The binder covers a largely helical surface of peptidyl-tRNA hydrolase, where nonpolar and polar side chains mingle, along with parts of the neighboring strands and loops. All structures and binding changes described here are computational predictions rather than observations.

Target sequence: MKCQNKKNGKRRGNNKFKGLNKLLNRKKLKRNSKWEIIYNEQSGKFRFVKKQNKKNVELNEYVFYSVLNTEIVIEFGLAAKTITHGILALHNKLAANQVKNPYIVQWRNSGANIIVLQGYNHRHLKHLEKEAKFTALGRHALYHQRYQNYQMLVLTVFGRKEEIEDIFDGMKRL

Starting minibinder, 66 residues: VSFSNLDDFVKAALEVNLRLAAAGVSPDDKLVYPDDDDPNDPDYLENAKRSMREEGERVLAEKRRQ

Computed backbone of the complex, before any changes:
């Protein structure tokens, strides 16, 4: 879908420029009343967005946050496996819940957004877990298999982005 | 190997494993993940994505025979 272009897409997420709306350009929508293209000249990125679902997606954007314990998990392969496992565990639990399944369906239909963050250590992840308890639609803590001294490897939190993003304010992405 | 592109890789892994879950394969029984790919290979991300997708198709084909 998006143009792979190092020079035009050098900024990774258009999230860094989400507040810069002055350069948005919608002229690239070719044809198809269901779709439009939005261009952000600051990031050099194009997005295909469904017209008819645009407001619902923006108002009800759902997201998985994955917070990795970077005190313990310092290798890329293990980090990727651990984060993936945590998201799958939470996703499958919520998808099987009749009440929460529609939110998972909406998440998938809105781009399956995932935000991966640096957590400092086990205590930091435990603190975030407590804060997520009352605002998230679900949370899952994946632990290291040490019999005597459990350490949380990754905390996964799912919910409406507007309601849960403050929990993670100021945290760095991986 | 750096952590750059980790979220793109995780999305690819999720796509494969969510298809397995929809077909009734529990992630506790089988998590498709490319443990054998070399993370120092400059093509690691593309190799790993391809390996995951191929293994995922293999697992789905096996599940259909049951």
């Amino acid at each position: 879908m998006k143009c792979q272009n190092k020079k035009n897409g050098k900024r990774r997420g258009n999230n860094k420029f989400k507040g810069l709306n002055k350069l948005l350009n919608r002229k690239k929508l070719k044809r198809n009343s269901k779709w439009e293209i939005i261009y952000n000249e600051q990031s050099g990125k194009f997005r295909f967005v469904k017209k008819q679902n645009k407001k619902n997606v923006e108002l009800n954007e759902y997201v998985f946050y994955s917070v990795l314990n970077t005190e313990i998990v310092i290798e890329f392969g293990l980090a990727a496996k651990t984060i993936t496992h945590g998201i799958l565990a939470l996703h499958n639990k919520l998808a099987a819940n009749q009440v929460k399944n529609p939110y998972i369906v909406q998440w998938r239909n809105s781009g399956a957004n995932i935000i991966v963050l640096q957590g400092y250590n086990h205590r930091h992840l435990k603190h975030l877990e407590k804060e997520a308890k009352f605002t998230a639609l679900g949370r899952h803590a994946l632990y290291h298999q040490r019999y005597q001294n459990y350490q949380m490897l990754v905390l996964t939190v799912f919910g409406r982005k507007e309601e849960i993003e403050d929990i993670f304010d100021g945290m760095k992405r991986l | 190997v750096s952590f750059s592109n980790l979220d793109d890789f995780v999305k690819a892994a999720l796509e494969v494993n969510l298809r397995l879950a929809a077909a009734g394969v529990s992630p506790d029984d089988k998590l498709v993940y490319p443990d054998d790919d070399d993370p120092n290979d400059p093509d690691y991300l593309e190799n790993a994505k391809r390996s995951m997708r191929e293994e995922g198709e293999r697992v789905l084909a096996e599940k259909r025979r049951q």

Each variant is compared with the working design, the best one so far.

Problem: What does aspartate in place of Leu6 do in the binder's first helix?

Solution: Computed binding goes down. Leucine rests against the target's Phe76, Ala80, Ile83 and Leu174, whereas the variant cannot be placed reliably. A charge probably suits this nonpolar patch poorly.

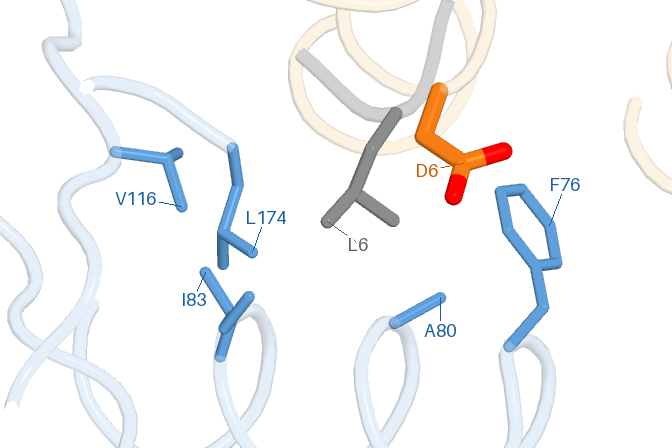
Aspartate (orange) in place of Leu6 (gray), overlaid on the earlier pose, with target Phe76, Ile83 and Leu174 in blue. These views use one predicted model apiece and draw its polar contacts as dashes; the discussion ignores those that don't recur across predictions.

Problem: How does tryptophan in place of Asn5, just before that helix, fare?

Solution: It is predicted to be harmful. Asparagine makes no lasting target contact, and the variant's placement is uncertain, so contacts do not explain the loss.

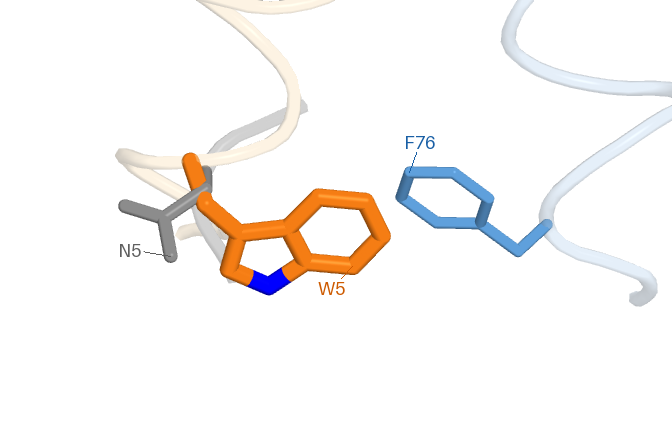
Tryptophan in place of Asn5, overlaid on the earlier pose, with target Phe76.

Problem: What about tryptophan in place of Phe3, in the binder's opening loop?

Solution: Predicted affinity is much higher. Both rings meet target Ile74, Glu75, Phe76 and Ala79, but tryptophan trades Leu174 for Leu68. Its broader ring may cover this patch more fully. Trp3 joins the working design.

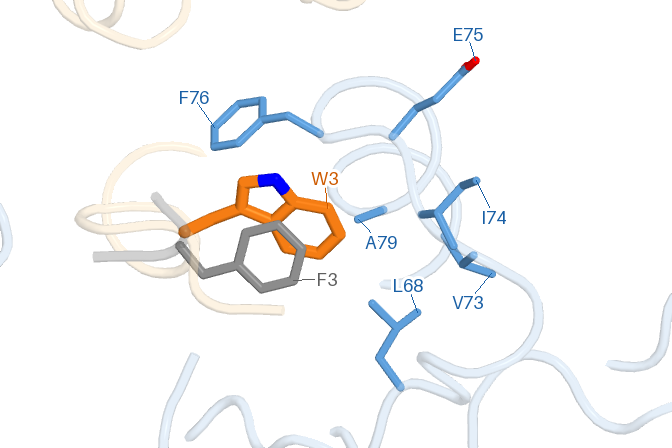
Tryptophan in place of Phe3, with the old binder overlaid on the new pose, beside target Leu68, Ile74 and Phe76.

Problem: What follows from valine in place of Ala22, late in the first helix?

Solution: The substitution is computed to be unfavorable. Neither side chain touches the target consistently. The binder shifts, but the cause of the loss is unclear.

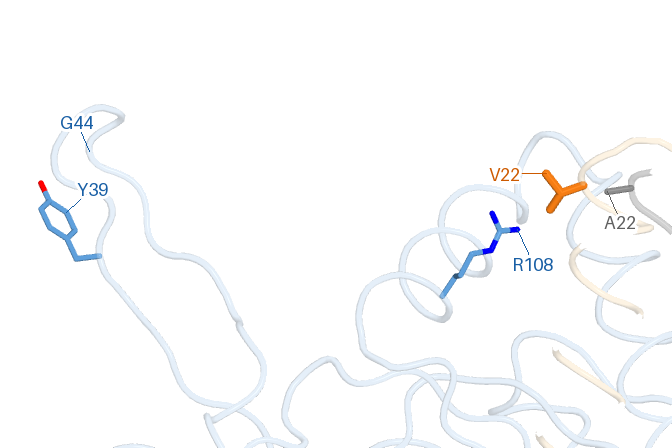
Valine in place of Ala22, with target Tyr39, Gly44 and Arg108.

Problem: How does leucine in place of Phe9 fare in the same helix?

Solution: Computed binding goes up. Leucine keeps the ring's contacts with target Phe76 and Ala80, while the binder moves and its Pro34 reaches Ala80. A smaller nonpolar side chain may let the surfaces settle together. Leu9 is carried forward with Trp3.

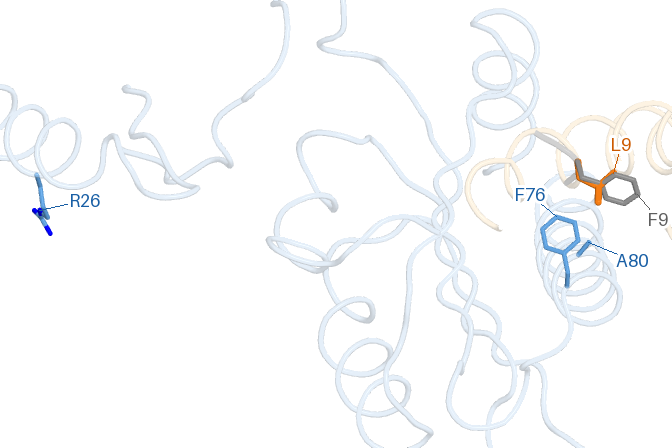
Leucine in place of Phe9, with target Phe76 and Ala80.

Problem: What happens with phenylalanine in place of Asn17, farther along the helix?

Solution: Predicted affinity is much lower. The ring retains asparagine's contact with target Leu88 and adds Thr84, but the binder shifts, its Tyr33 replacing its Pro34 against target Ala80. The added bulk may disturb the surrounding fit.

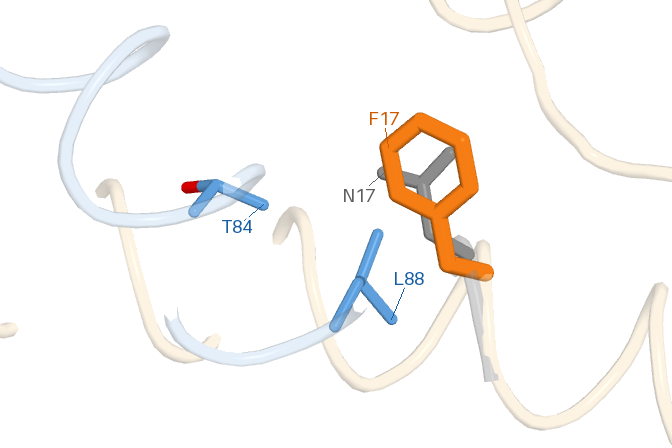
Phenylalanine in place of Asn17, with target Thr84 and Leu88.

Problem: And alanine in place of the neighboring Leu18?

Solution: This is predicted to be very harmful. Leucine spans target Leu88, His91, Trp107 and Arg108, and with alanine no dependable arrangement emerges. A methyl group is probably too short to bridge them.

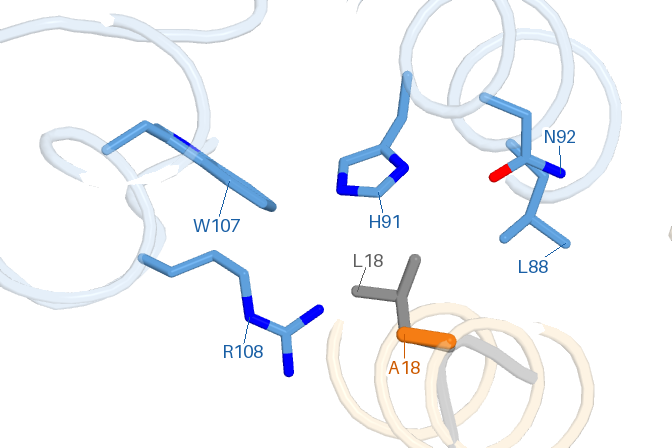
Alanine in place of Leu18, overlaid on the earlier pose, with target Leu88, His91, Trp107 and Arg108.

Problem: What does tyrosine in place of Leu14 do, midway along the first helix?

Solution: Computed binding goes down sharply. Leucine lies against target Ile87, Leu88 and Ile114. Tyrosine keeps Leu88 but leaves both isoleucines for Trp107 and a hydrogen bond to His91, while the binder's Leu6 and Val10 lose contacts. The new bond apparently cannot repay the lost nonpolar packing.

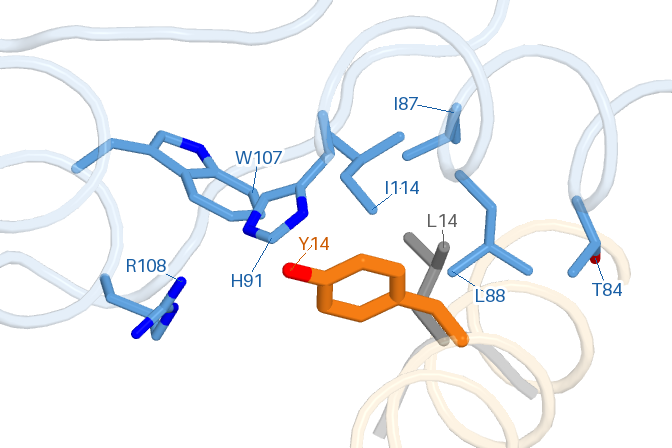
Tyrosine in place of Leu14, with target Ile87, Leu88, His91, Trp107 and Ile114.

Problem: How does arginine in place of Asn17 compare with the working design?

Solution: Predicted affinity is lower. Both side chains touch target Leu88. Elsewhere, binder Leu14 gains target Thr84 and binder Pro34 loses target Ala80. A compact residue may fit position 17 more easily.

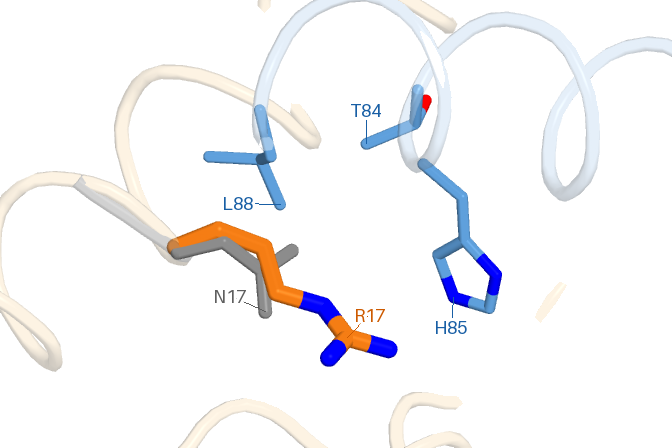
Arginine in place of Asn17, with target Thr84, His85 and Leu88.

Problem: What comes of tryptophan in place of Val10, in the first helix?

Solution: It is computed to be strongly unfavorable. Tryptophan keeps valine's target partners, Ala80, Ile83 and Ile114, and adds Val116, but binder Leu18 loses target Trp107. The large ring may keep the rest of the helix from seating well.

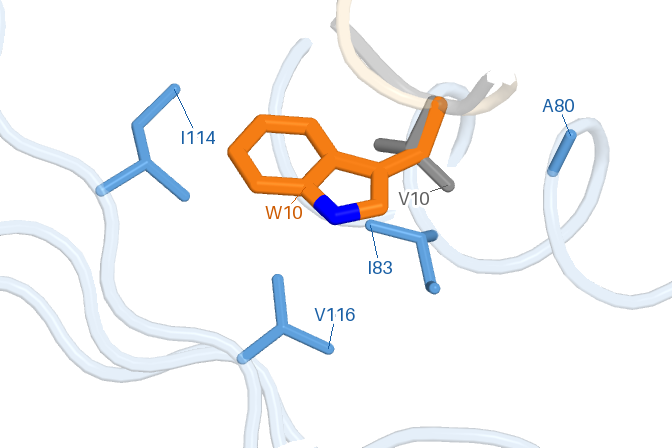
Tryptophan in place of Val10, with the old binder overlaid on the new pose, beside target Ala80, Ile83, Ile114 and Val116.

Problem: What about alanine in place of Leu14?

Solution: Predicted affinity is far lower. Leucine's packing against target Ile87, Leu88 and Ile114 gives way to glancing contact with Thr84 and Ile114, and binder Val10 also loses Ile114. Alanine probably leaves a nonpolar space unfilled.

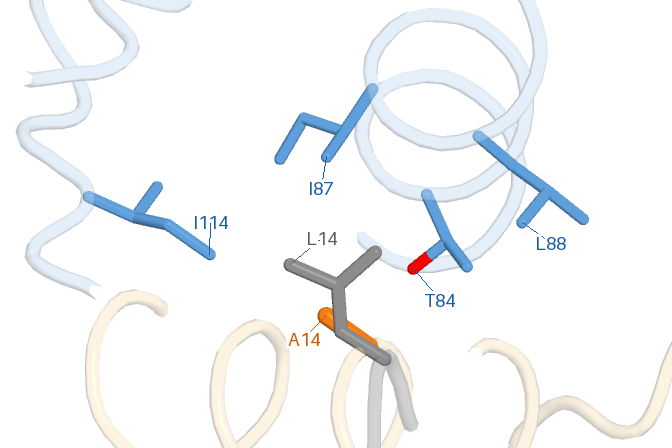
Alanine in place of Leu14, with target Thr84, Ile87, Leu88 and Ile114.

Problem: What does valine in place of Trp3 do in the opening loop?

Solution: Computed binding goes down steeply. In the working design, tryptophan covers target Leu68, Ile74, Glu75, Phe76, Ala79 and Leu174, of which valine reaches only Leu174. The binder shifts, and its Val10 and Leu18 lose contacts too, suggesting that a broad ring here steadies the helix's position.

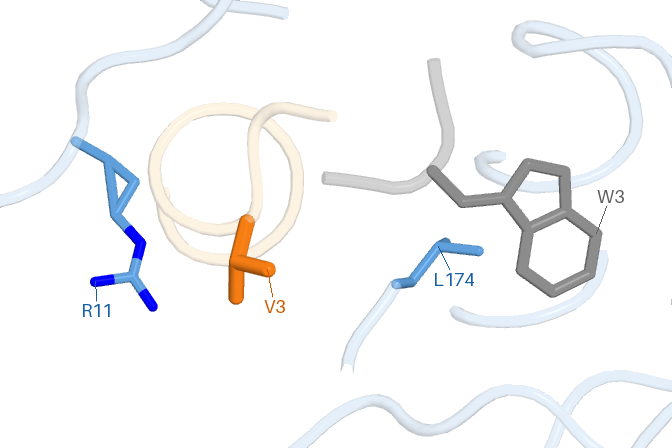
Valine in place of Trp3, with the old binder overlaid on the new pose, beside target Arg11 and Leu174.

Problem: How does tryptophan in place of Leu18 fare?

Solution: The substitution is predicted to be very harmful. Tryptophan retains target His91 and Arg108 but gives up Leu88 and Trp107, and binder Leu6 and Val10 shed contacts. Since alanine also fares badly, this site seems to suit leucine's intermediate size.

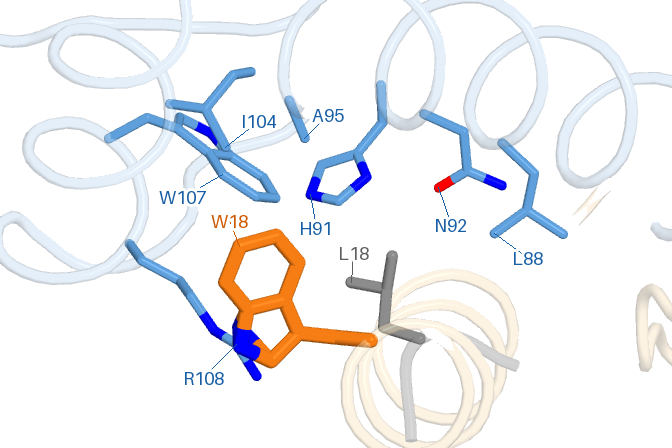
Tryptophan in place of Leu18, with target Leu88, His91, Trp107 and Arg108.

Problem: What happens with glutamate in place of Leu6?

Solution: Predicted affinity is much lower. Leucine now sits among target Phe76, Ala79, Ala80, Ile83 and Leu174, while the variant finds no trustworthy placement. As with aspartate, the likely cost is taking a charge out of water without supplying a partner.

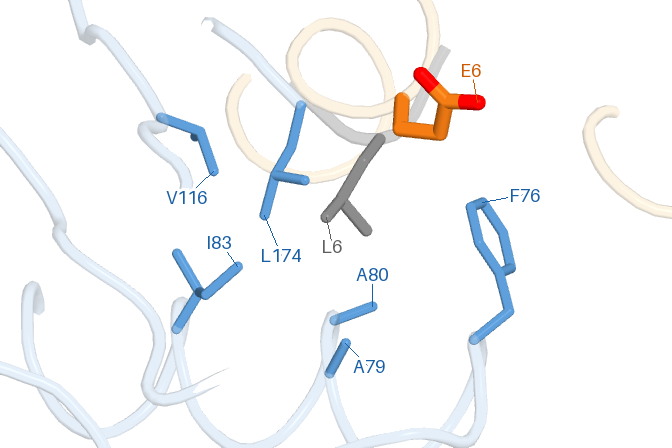
Glutamate in place of Leu6, overlaid on the earlier pose, with target Phe76, Ile83 and Leu174.

Problem: What about phenylalanine in place of Leu31, in the loop between the binder's helices?

Solution: It is predicted to be harmless, with about the same computed binding. The ring adds target Thr84 and Leu88 to leucine's Lys81 and His85. Among other changes, binder Tyr33 gains a hydrogen bond to the target's Gly77 backbone, while binder Pro34 loses target Ala80. The extra contacts bring no clear benefit, and Leu31 stays.

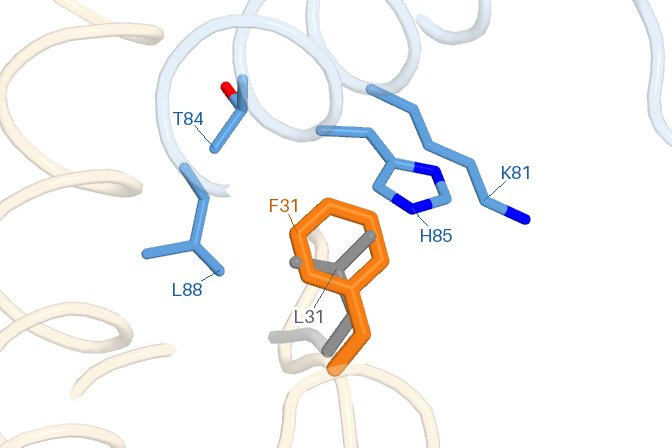
Phenylalanine in place of Leu31, with target Lys81, Thr84, His85 and Leu88.

Problem: What follows from valine in place of Ala21, late in the first helix?

Solution: It is predicted to be helpful. Both residues only graze target Asn92, so the contacts leave the gain unexplained. Val21 enters the working design.

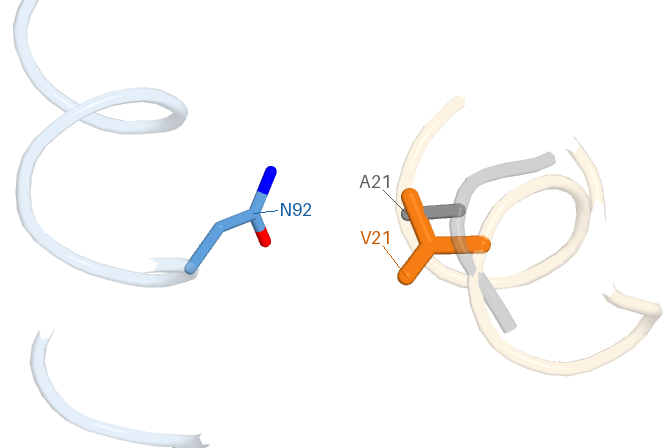
Valine in place of Ala21, with target Asn92.

Problem: What does tryptophan in place of Leu6 do?

Solution: Computed binding goes down. Tryptophan keeps leucine's partners and adds target Val116. The binder shifts and gains contacts, including a hydrogen bond from its Asp7 to the Val116 backbone, but its Trp3 loses target Leu68 and Ile74, and its Val1 loses target Phe76. Making room for the ring seems to compromise the opening loop.

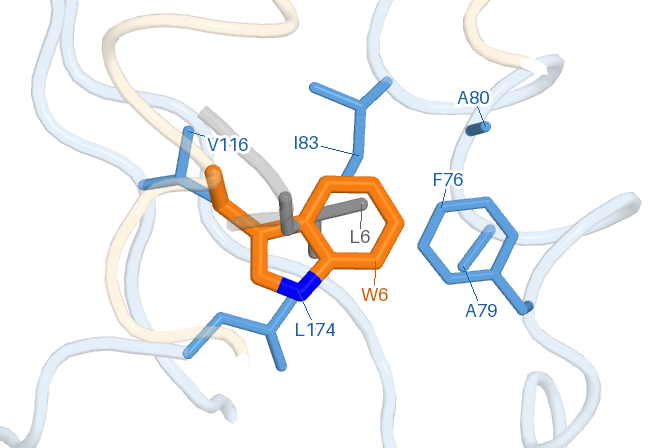
Tryptophan in place of Leu6, with target Phe76, Ile83, Val116 and Leu174.

The best design overall has tryptophan in place of Phe3, leucine in place of Phe9 and valine in place of Ala21. Its predicted affinity is much higher than the starting design's, and its interface is modelled with confidence.

Final sequence: VSWSNLDDLVKAALEVNLRLVAAGVSPDDKLVYPDDDDPNDPDYLENAKRSMREEGERVLAEKRRQ

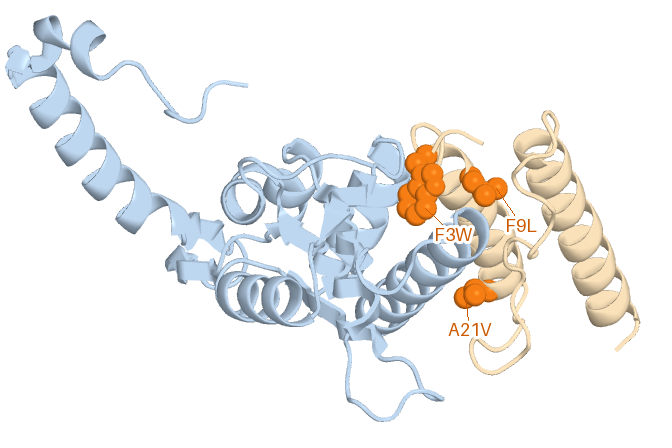
The final complex, with the target pale blue, the binder pale orange and the substituted side chains as orange spheres.

Against this target, the predictions favor a broad aromatic ring at binder position 3, lying over target Leu68 and the loop leading into Phe76. They also favor a helix face of moderately sized nonpolar side chains. On it, binder Leu6, Leu9 and Val10 cover the target around Phe76, Ala80 and Ile83, binder Leu14 meets Ile87, Leu88 and Ile114, and binder Leu18 reaches His91, Trp107 and Arg108. Asparagine is preferred at binder position 17, valine at 21 and alanine at 22, while 31 accepts leucine or phenylalanine.

The predictions argue against negative charge at binder position 6, small side chains at 3, 14 or 18, tryptophan at 5, and bulky replacements at 6, 10, 14, 17 or 18. A side chain that fits its own site and preserves its neighbors' packing tends to do better than one that simply touches more of the target.